Side-chain changes in a minibinder against the DNA-binding protein APG10_01726

The target is the DNA-binding protein APG10_01726, or possibly one domain of it: MPDDVEAIRKKKLEELQNQALSEEQARQQKIEFELQKQQIMRALLTPEARERLTRVKMARKEQGEQIELLLIQLYQAGKITKQVDDAMLKQILERALLSNKKEFKIRRI

The starting design is a minibinder of 69 residues: SMSLEELIELMERKMRALGVPPKPFTEKVYKVAREKGEDEAKELARFLIALLAYLEEEDKKRKGGKKNQ

Predicted complex (target, then binder):
């Protein structure tokens, strides 16, 4: 029946269009999140602290990314009220990365 | 020694105490376990626990030290 075939074709087209729309919304949301993250990082860390965190992320990707995310979450939760300078970030990193100097892995840092 | 699940539970408890949603961190720890092995995932979890313990201590000092009880 011609109407049955056309109805099936139209439904398939709508499903493909809805999937493509959903994928574009997800992509746009990711872009907006990255922009928001950059704005938060500039408010949260001094320039020198941001540079240090970048070096940590290059040397210890997993740890650096988790520190970054944790600091953002603490900022959004209102637990960080003063901009984190380089000295404070350095102290945070020493406490977290060097909790036991004998067991600390030395690969690049 | 603690299992990966025990380390994750401790990590999540500390995160909630600081008002930090644990889900993204837990997902990352499990991803590392799948891709790099449980030892690497435990190392990441222990790192986060140490960081959270330090930040928890600093948070308490800011609240307690300023009030003059």
């Amino acid at each position: 029946m011609p109407d049955d075939v056309e109805a099936i074709r139209k439904k398939k087209l709508e499903e493909l269009q809805n999937q493509a729309l959903s994928e574009e919304q997800a992509r746009q949301q990711k872009i907006e999140f990255e922009l928001q993250k950059q704005q938060i990082m500039r408010a949260l860390l001094t320039p020198e602290a941001r540079e240090r965190l970048t070096r940590v992320k290059m040397a210890r990707k997993e740890q650096g990314e988790q520190i970054e995310l944790l600091l953002i979450q603490l900022y959004q939760a209102g637990k960080i009220t003063k901009q984190v300078d380089d000295a404070m970030l350095k102290q945070i990193l020493e406490r977290a990365l060097l909790s036991n100097k004998k067991e600390f892995k030395i690969r690049r840092i | 020694s603690m299992s990966l699940e025990e380390l994750i539970e401790l990590m999540e408890r500390k995160m909630r105490a600081l008002g930090v949603p644990p889900k993204p961190f837990t997902e990352k720890v499990y991803k590392v376990a799948r891709e790099k092995g449980e030892d690497e995932a435990k190392e990441l979890a222990r790192f986060l626990i140490a960081l959270l313990a330090y930040l928890e201590e600093e948070d308490k000092k800011r609240k307690g030290g300023k009030k003059n009880q």

The site is largely helical. Its middle is a hydrophobic patch formed by the target's Ile67, Leu70, Leu74, Ile92 and Ala96, and around it lie charged residues such as Glu62, Glu65, Lys79 and Arg95. The binder lays its third helix across this patch, with support from its second helix, the end of its first and the loop between those two.

Every structure and outcome we will discuss comes from computational prediction and assessment of the interface, not from measurement. Each variant is built on, and compared with, the best design so far, which I call the parent sequence.

We begin on the binder's third helix with Ala50 to Gly. The alanine only grazes the target's Arg95 and Ala96. The variant ranks about level with the parent sequence, so alanine stays. Glycine makes similarly faint contact with those residues and with target Ser99, suggesting that the methyl group contributes little.

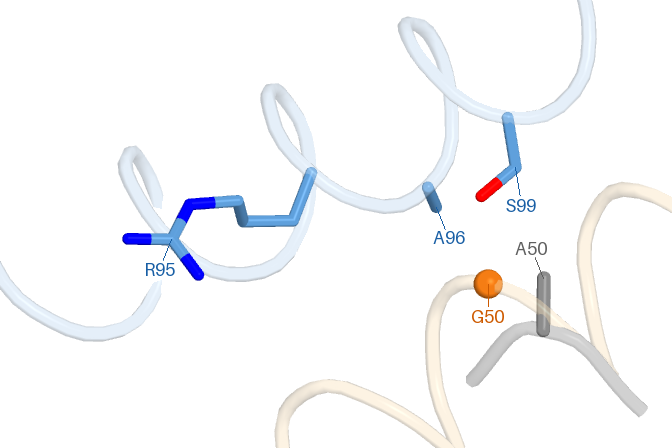
Ala50 to Gly, with the old side chain in gray, the new residue in orange, and the target's Arg95, Ala96 and Ser99 in blue. Only one of the repeated predictions is pictured each time, with dashes for its possible hydrogen bonds; the text counts only contacts that most of the models share.

One turn along comes Tyr54 to Phe. The tyrosine lies against the target's Gln91, Ile92 and Arg95, and hydrogen bonds to Gln91. Predicted binding is essentially unchanged, and the mutation is set aside. Phenylalanine loses the hydrogen bond but keeps those neighbors and adds target Met88, so the ring may matter more than its hydroxyl.

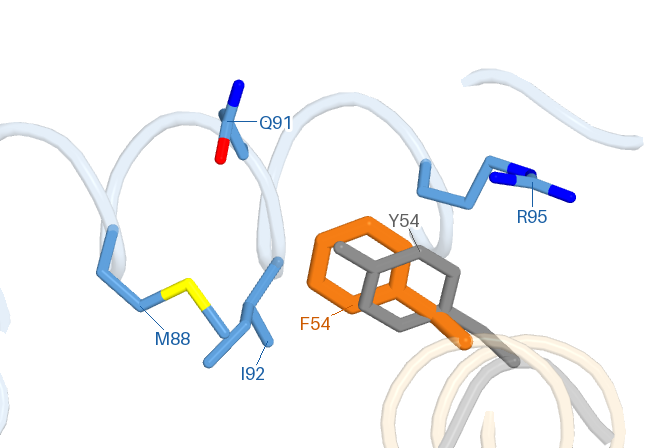
Tyr54 to Phe, with the target's Met88, Gln91, Ile92 and Arg95.

Glu40 to Gln alters a residue early in the third helix that has no consistent contact with the target. The calculation has no real preference, and glutamate remains. Glutamine finds no lasting partner either, which probably explains why the charge is dispensable.

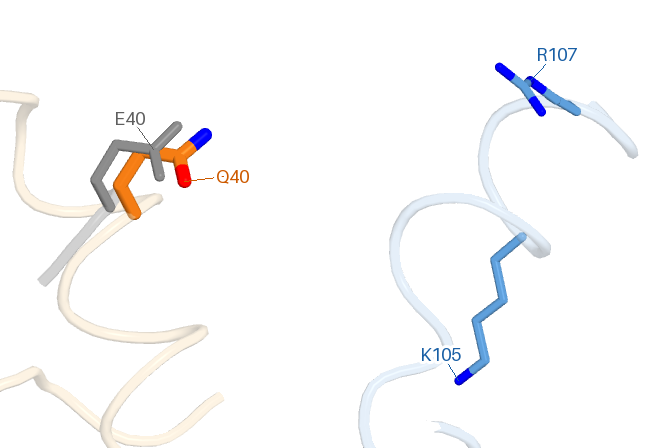
Glu40 to Gln, with the target's Lys105 and Arg107.

On the second helix we have Lys28 to Met. The lysine forms salt bridges with the target's Glu62 and Glu65 and rests against Gln66. This mutation is predicted to diminish binding and is dropped. Methionine still reaches Gln66, but its neutral side chain cannot pair with the glutamates, and that is the likely cost.

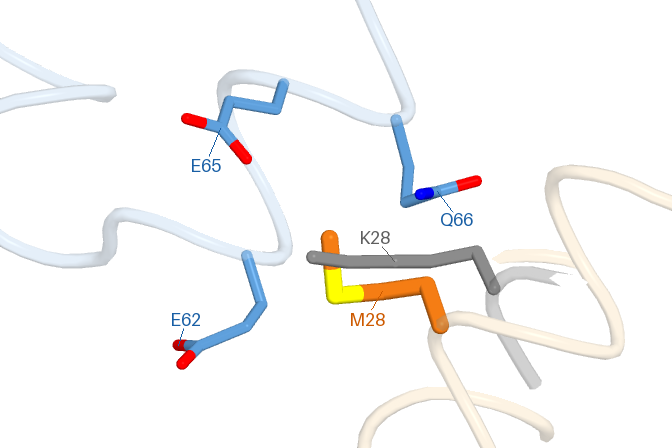
Lys28 to Met, with the target's Glu62, Glu65 and Gln66.

Asp59 to Ile, toward the far end of the third helix, replaces a residue that forms a salt bridge with target Lys79. The variant ranks higher and becomes the parent sequence. Isoleucine lies against the target's Leu74 and Lys79, while binder Leu55 gains target Leu71 and Ile92, and binder Arg62 gains target Met88. A nonpolar residue plausibly suits this edge of the hydrophobic patch better than a carboxylate, which is costly to shield from water.

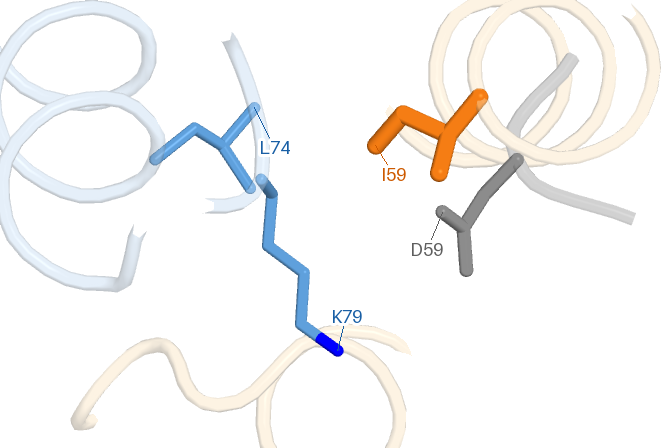
Asp59 to Ile, with the target's Leu74 and Lys79.

Now consider Phe47 to Ser, also on the third helix, where the ring spans the target's Gln63, Ile67, Ala96 and Leu97. The ranking hardly moves, and phenylalanine is retained. Serine hydrogen bonds to Gln63 and the backbone of Ala96, and binder Glu43 gains a salt bridge to target Arg60, although binder Leu55 loses much of its packing. The new polar contacts may offset the lost hydrophobic ones.

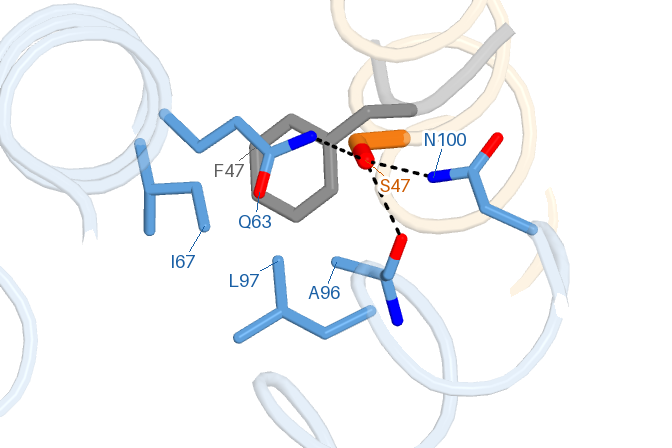
Phe47 to Ser, with the target's Gln63, Ile67, Ala96, Leu97 and Asn100.

Arg62 to Thr shortens a side chain late in the third helix that leans on target Met88. The result is a comparable predicted binder, and the parent sequence stands. Threonine has no regular contact with the target, so the arginine's contribution appears small.

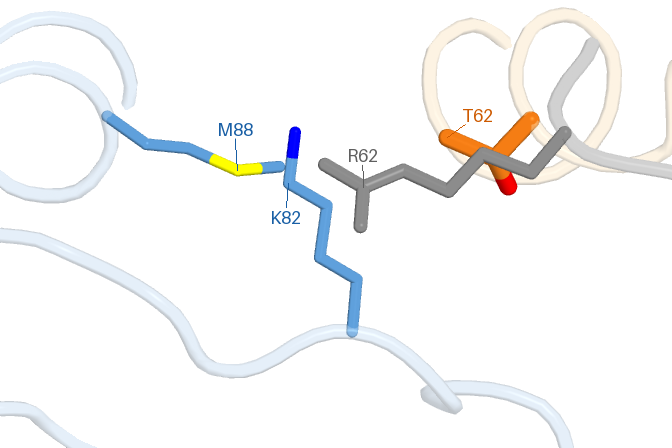
Arg62 to Thr, with the target's Lys82 and Met88.

In the middle of that helix, Leu52 to Lys changes a residue that sits against target Leu70. The calculation disfavors it, so leucine stays. Lysine only brushes Leu70, and new contacts elsewhere, including a salt bridge from binder Glu57 to target Arg95, do not make up the difference. The likely trouble is lost leucine packing, together with a charge beside a nonpolar surface.

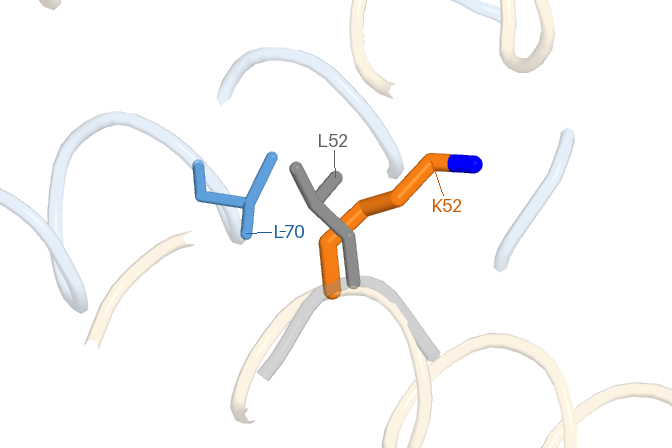
Leu52 to Lys, with the target's Leu70.

With Leu55 to Phe we move a turn onward, to a residue touching the target's Leu70, Leu71, Leu74 and Ile92. This mutation is predicted to boost binding, and it joins Ile59 in the parent sequence. The ring gives up Leu70, keeps the others and reaches Ile80 in a target loop, while binder Phe47 picks up target Leu93. A broad aromatic side chain seems to fill this hydrophobic recess better than leucine does.

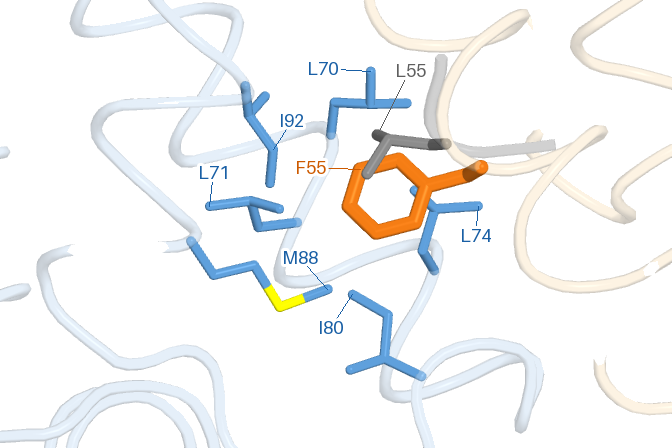
Leu55 to Phe, with the target's Leu70, Leu71, Leu74, Ile80, Met88 and Ile92.

The next variant combines Ala50 to Gly with Leu51 to Ala. At this stage Ala50 touches target Ala96, and Leu51 touches target Ile67, Leu70 and Ala96. The pair is favored by the calculation, and both mutations are carried forward. The smaller residues merely skim the target, but binder Arg46 now meets target Asn100, binder Phe55 meets target Met88, and binder Tyr54 regains its hydrogen bond to target Gln91. Less bulk here may let the helix settle more comfortably on either side. Gly50 alone made no difference earlier, but that was in another background, so we cannot assign the gain to either mutation.

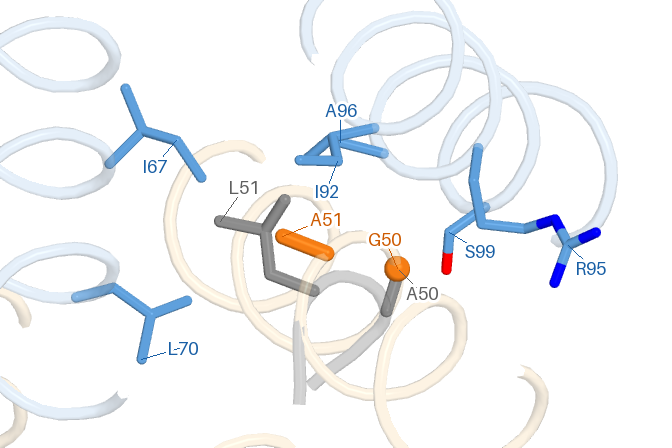
Leu51 to Ala and Ala50 to Gly, with the target's Ile67, Leu70, Ile92, Arg95, Ala96 and Ser99.

Another pair is Val20 to Ser and Tyr54 to Asp. The valine, in the binder's loop, contacts target Leu70, Gln73 and Leu74. The tyrosine covers target Met88, Gln91, Ile92 and Arg95. This variant is a poorer predicted binder and is not kept. Serine hydrogen bonds to Gln73 but leaves the leucines, while aspartate keeps a hydrogen bond to Gln91 and contact with Ile92 and Arg95 but loses Met88. Reduced nonpolar coverage is a reasonable explanation, though either mutation or both could be responsible.

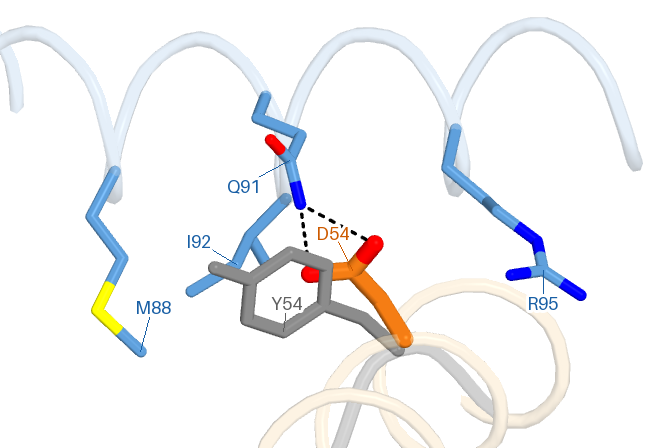
Tyr54 to Asp, with the target's Met88, Gln91, Ile92 and Arg95.

Phe47 to Leu revisits a ring that now touches the target's Gln63, Ile67, Leu93, Ala96 and Leu97. The two designs rank about equally, and the parent sequence is unchanged. Leucine holds all of these except Leu93, and binder Leu48 gains target Leu70. As with serine, the position appears to manage without an aromatic ring.

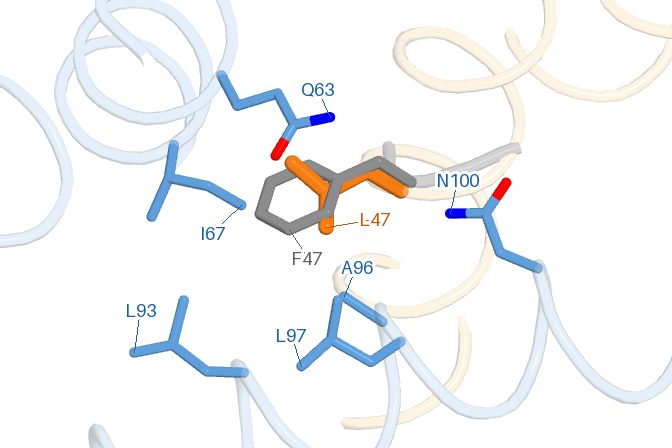
Phe47 to Leu, with the target's Gln63, Ile67, Leu93, Ala96, Leu97 and Asn100.

Ile49 to Tyr enlarges a third-helix residue that has no stable partner on the target. Predicted binding stays much the same, so isoleucine remains. The tyrosine makes only glancing contact with target Ser99, presumably too little to matter.

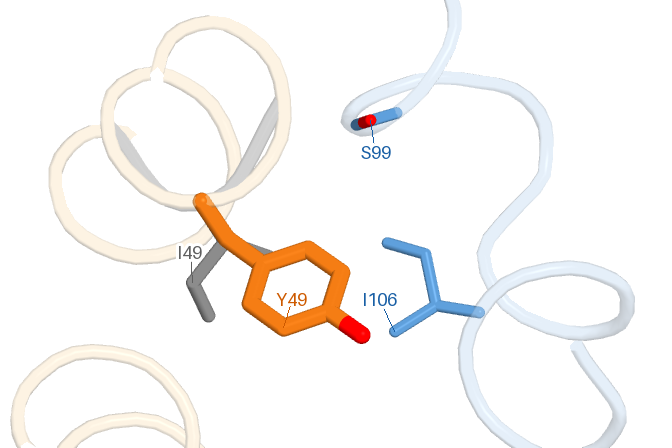
Ile49 to Tyr, with the target's Ser99 and Ile106.

Ile59 to Val trims a side chain that currently rests on target Lys79. The calculation treats the two about alike, and we keep isoleucine. Valine scarcely reaches Lys79, which suggests that the earlier gain here owed more to replacing aspartate with something nonpolar than to isoleucine's particular contacts.

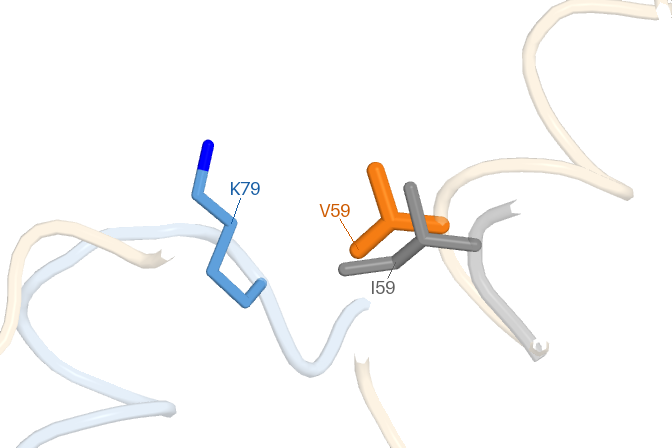
Ile59 to Val, with the target's Lys79.

Now take Leu52 to Phe together with Phe55 to Arg. The leucine contacts target Leu70, and Phe55 sits among target Leu71, Leu74, Ile80, Met88 and Ile92. The variant ranks far lower and is discarded. The new Phe52 touches Leu70 and Leu74. Arg55 keeps Leu74 and Met88 and hydrogen bonds to the backbone of target Lys79, but loses Leu71, Ile80 and Ile92. A charge in the hydrophobic recess is the natural suspect, although binder Val20 also loses target Leu70, and crowding by Phe52 cannot be excluded.

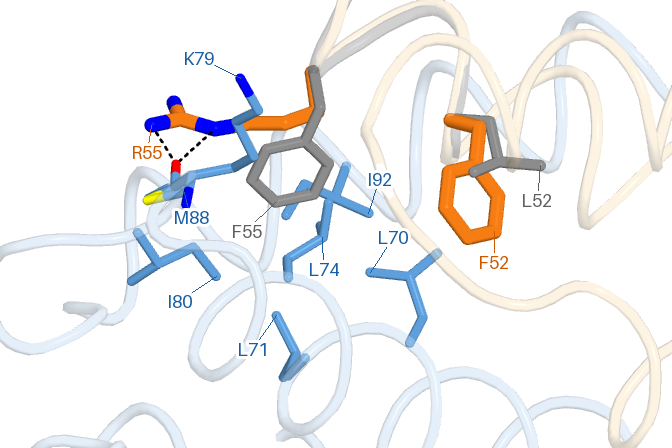
Phe55 to Arg and Leu52 to Phe, with the target's Leu70, Leu71, Leu74, Lys79, Ile80, Met88 and Ile92.

Arg46 to Tyr comes paired with Phe55 to Tyr. The arginine, on the third helix, touches target Asn100 and forms a salt bridge with target Glu103, while Phe55 occupies the recess just described. There is little net change in ranking, and neither mutation is adopted. Tyr46 keeps the arginine's neighbors and trades the salt bridge for hydrogen bonds, one to Glu103 and a backbone one with target Ser99. Tyr55 retains target Leu74, Ile80 and Ile92 but loses Leu71 and Met88. Either ring may serve at position 55, though opposing effects of the two mutations could also cancel.

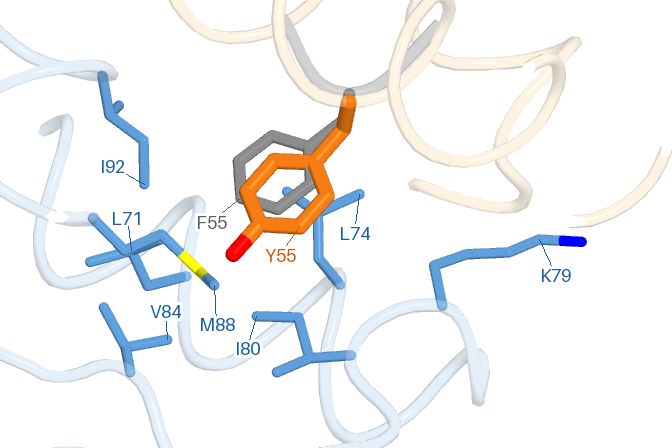
Phe55 to Tyr, with the target's Leu71, Leu74, Lys79, Ile80, Val84, Met88 and Ile92.

Tyr54 to Phe returns in the current parent sequence, where the tyrosine lies along target Met88, Gln91, Ile92 and Arg95 and hydrogen bonds to Gln91. Once again the calculation is indifferent, and tyrosine stays. Phenylalanine preserves all of that packing without the hydrogen bond, supporting the idea that the hydroxyl is optional.

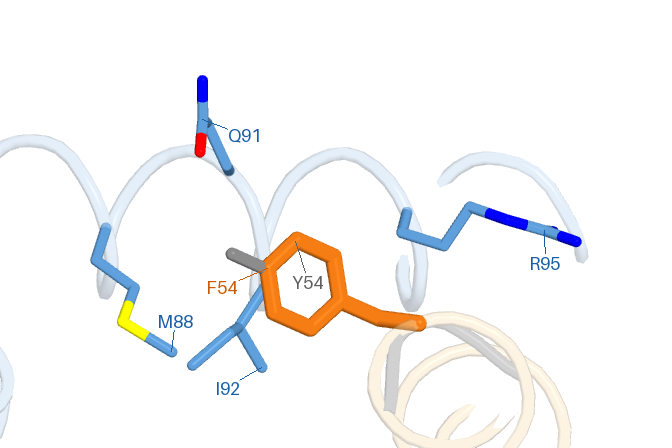
Tyr54 to Phe, with the target's Met88, Gln91, Ile92 and Arg95.

The best design overall carries Ala50 to Gly, Leu51 to Ala, Leu55 to Phe and Asp59 to Ile. It ranks far higher than the starting design, and its interface is predicted with confidence.

Here is its sequence: SMSLEELIELMERKMRALGVPPKPFTEKVYKVAREKGEDEAKELARFLIGALAYFEEEIKKRKGGKKNQ

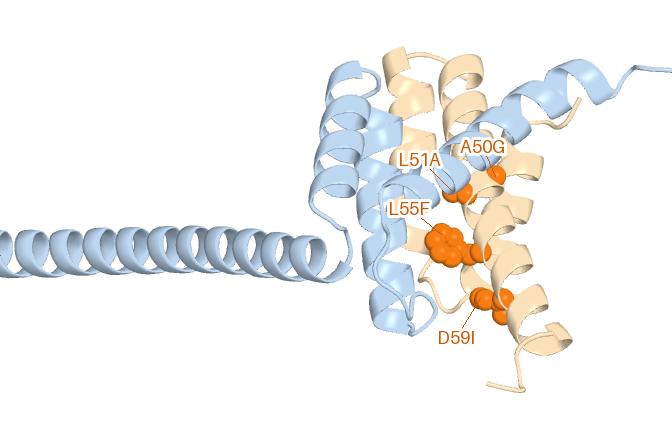
The whole final complex, with the target in pale blue, the binder in pale orange, and side chains that differ from the start as orange spheres.

So what does this target want from a binder? The predictions favor a helix that covers its hydrophobic patch with well-fitted nonpolar side chains. That means an aromatic ring at binder position 55, reaching target Leu74, Ile80 and Ile92, a leucine at 52 against target Leu70, and isoleucine or valine at 59. They also favor small residues at 50 and 51, taken as a pair. Either tyrosine or phenylalanine serves at 54, and binder Val20 extends the nonpolar cover from the loop.

At the rim, the predictions prefer lysine to methionine at binder position 28, near the target's glutamates, although in the final model it is binder Lys36 that bridges to target Glu62. Binder position 47 makes broad contact yet accepts leucine or serine, and positions 40, 49 and 62 tolerate the changes tried.

The calculations disfavor lysine at binder position 52, the polar pair of Ser20 and Asp54 and, most strongly, Arg55 combined with Phe52. Taken together, they suggest keeping charged side chains at the rim and away from the target's hydrophobic middle.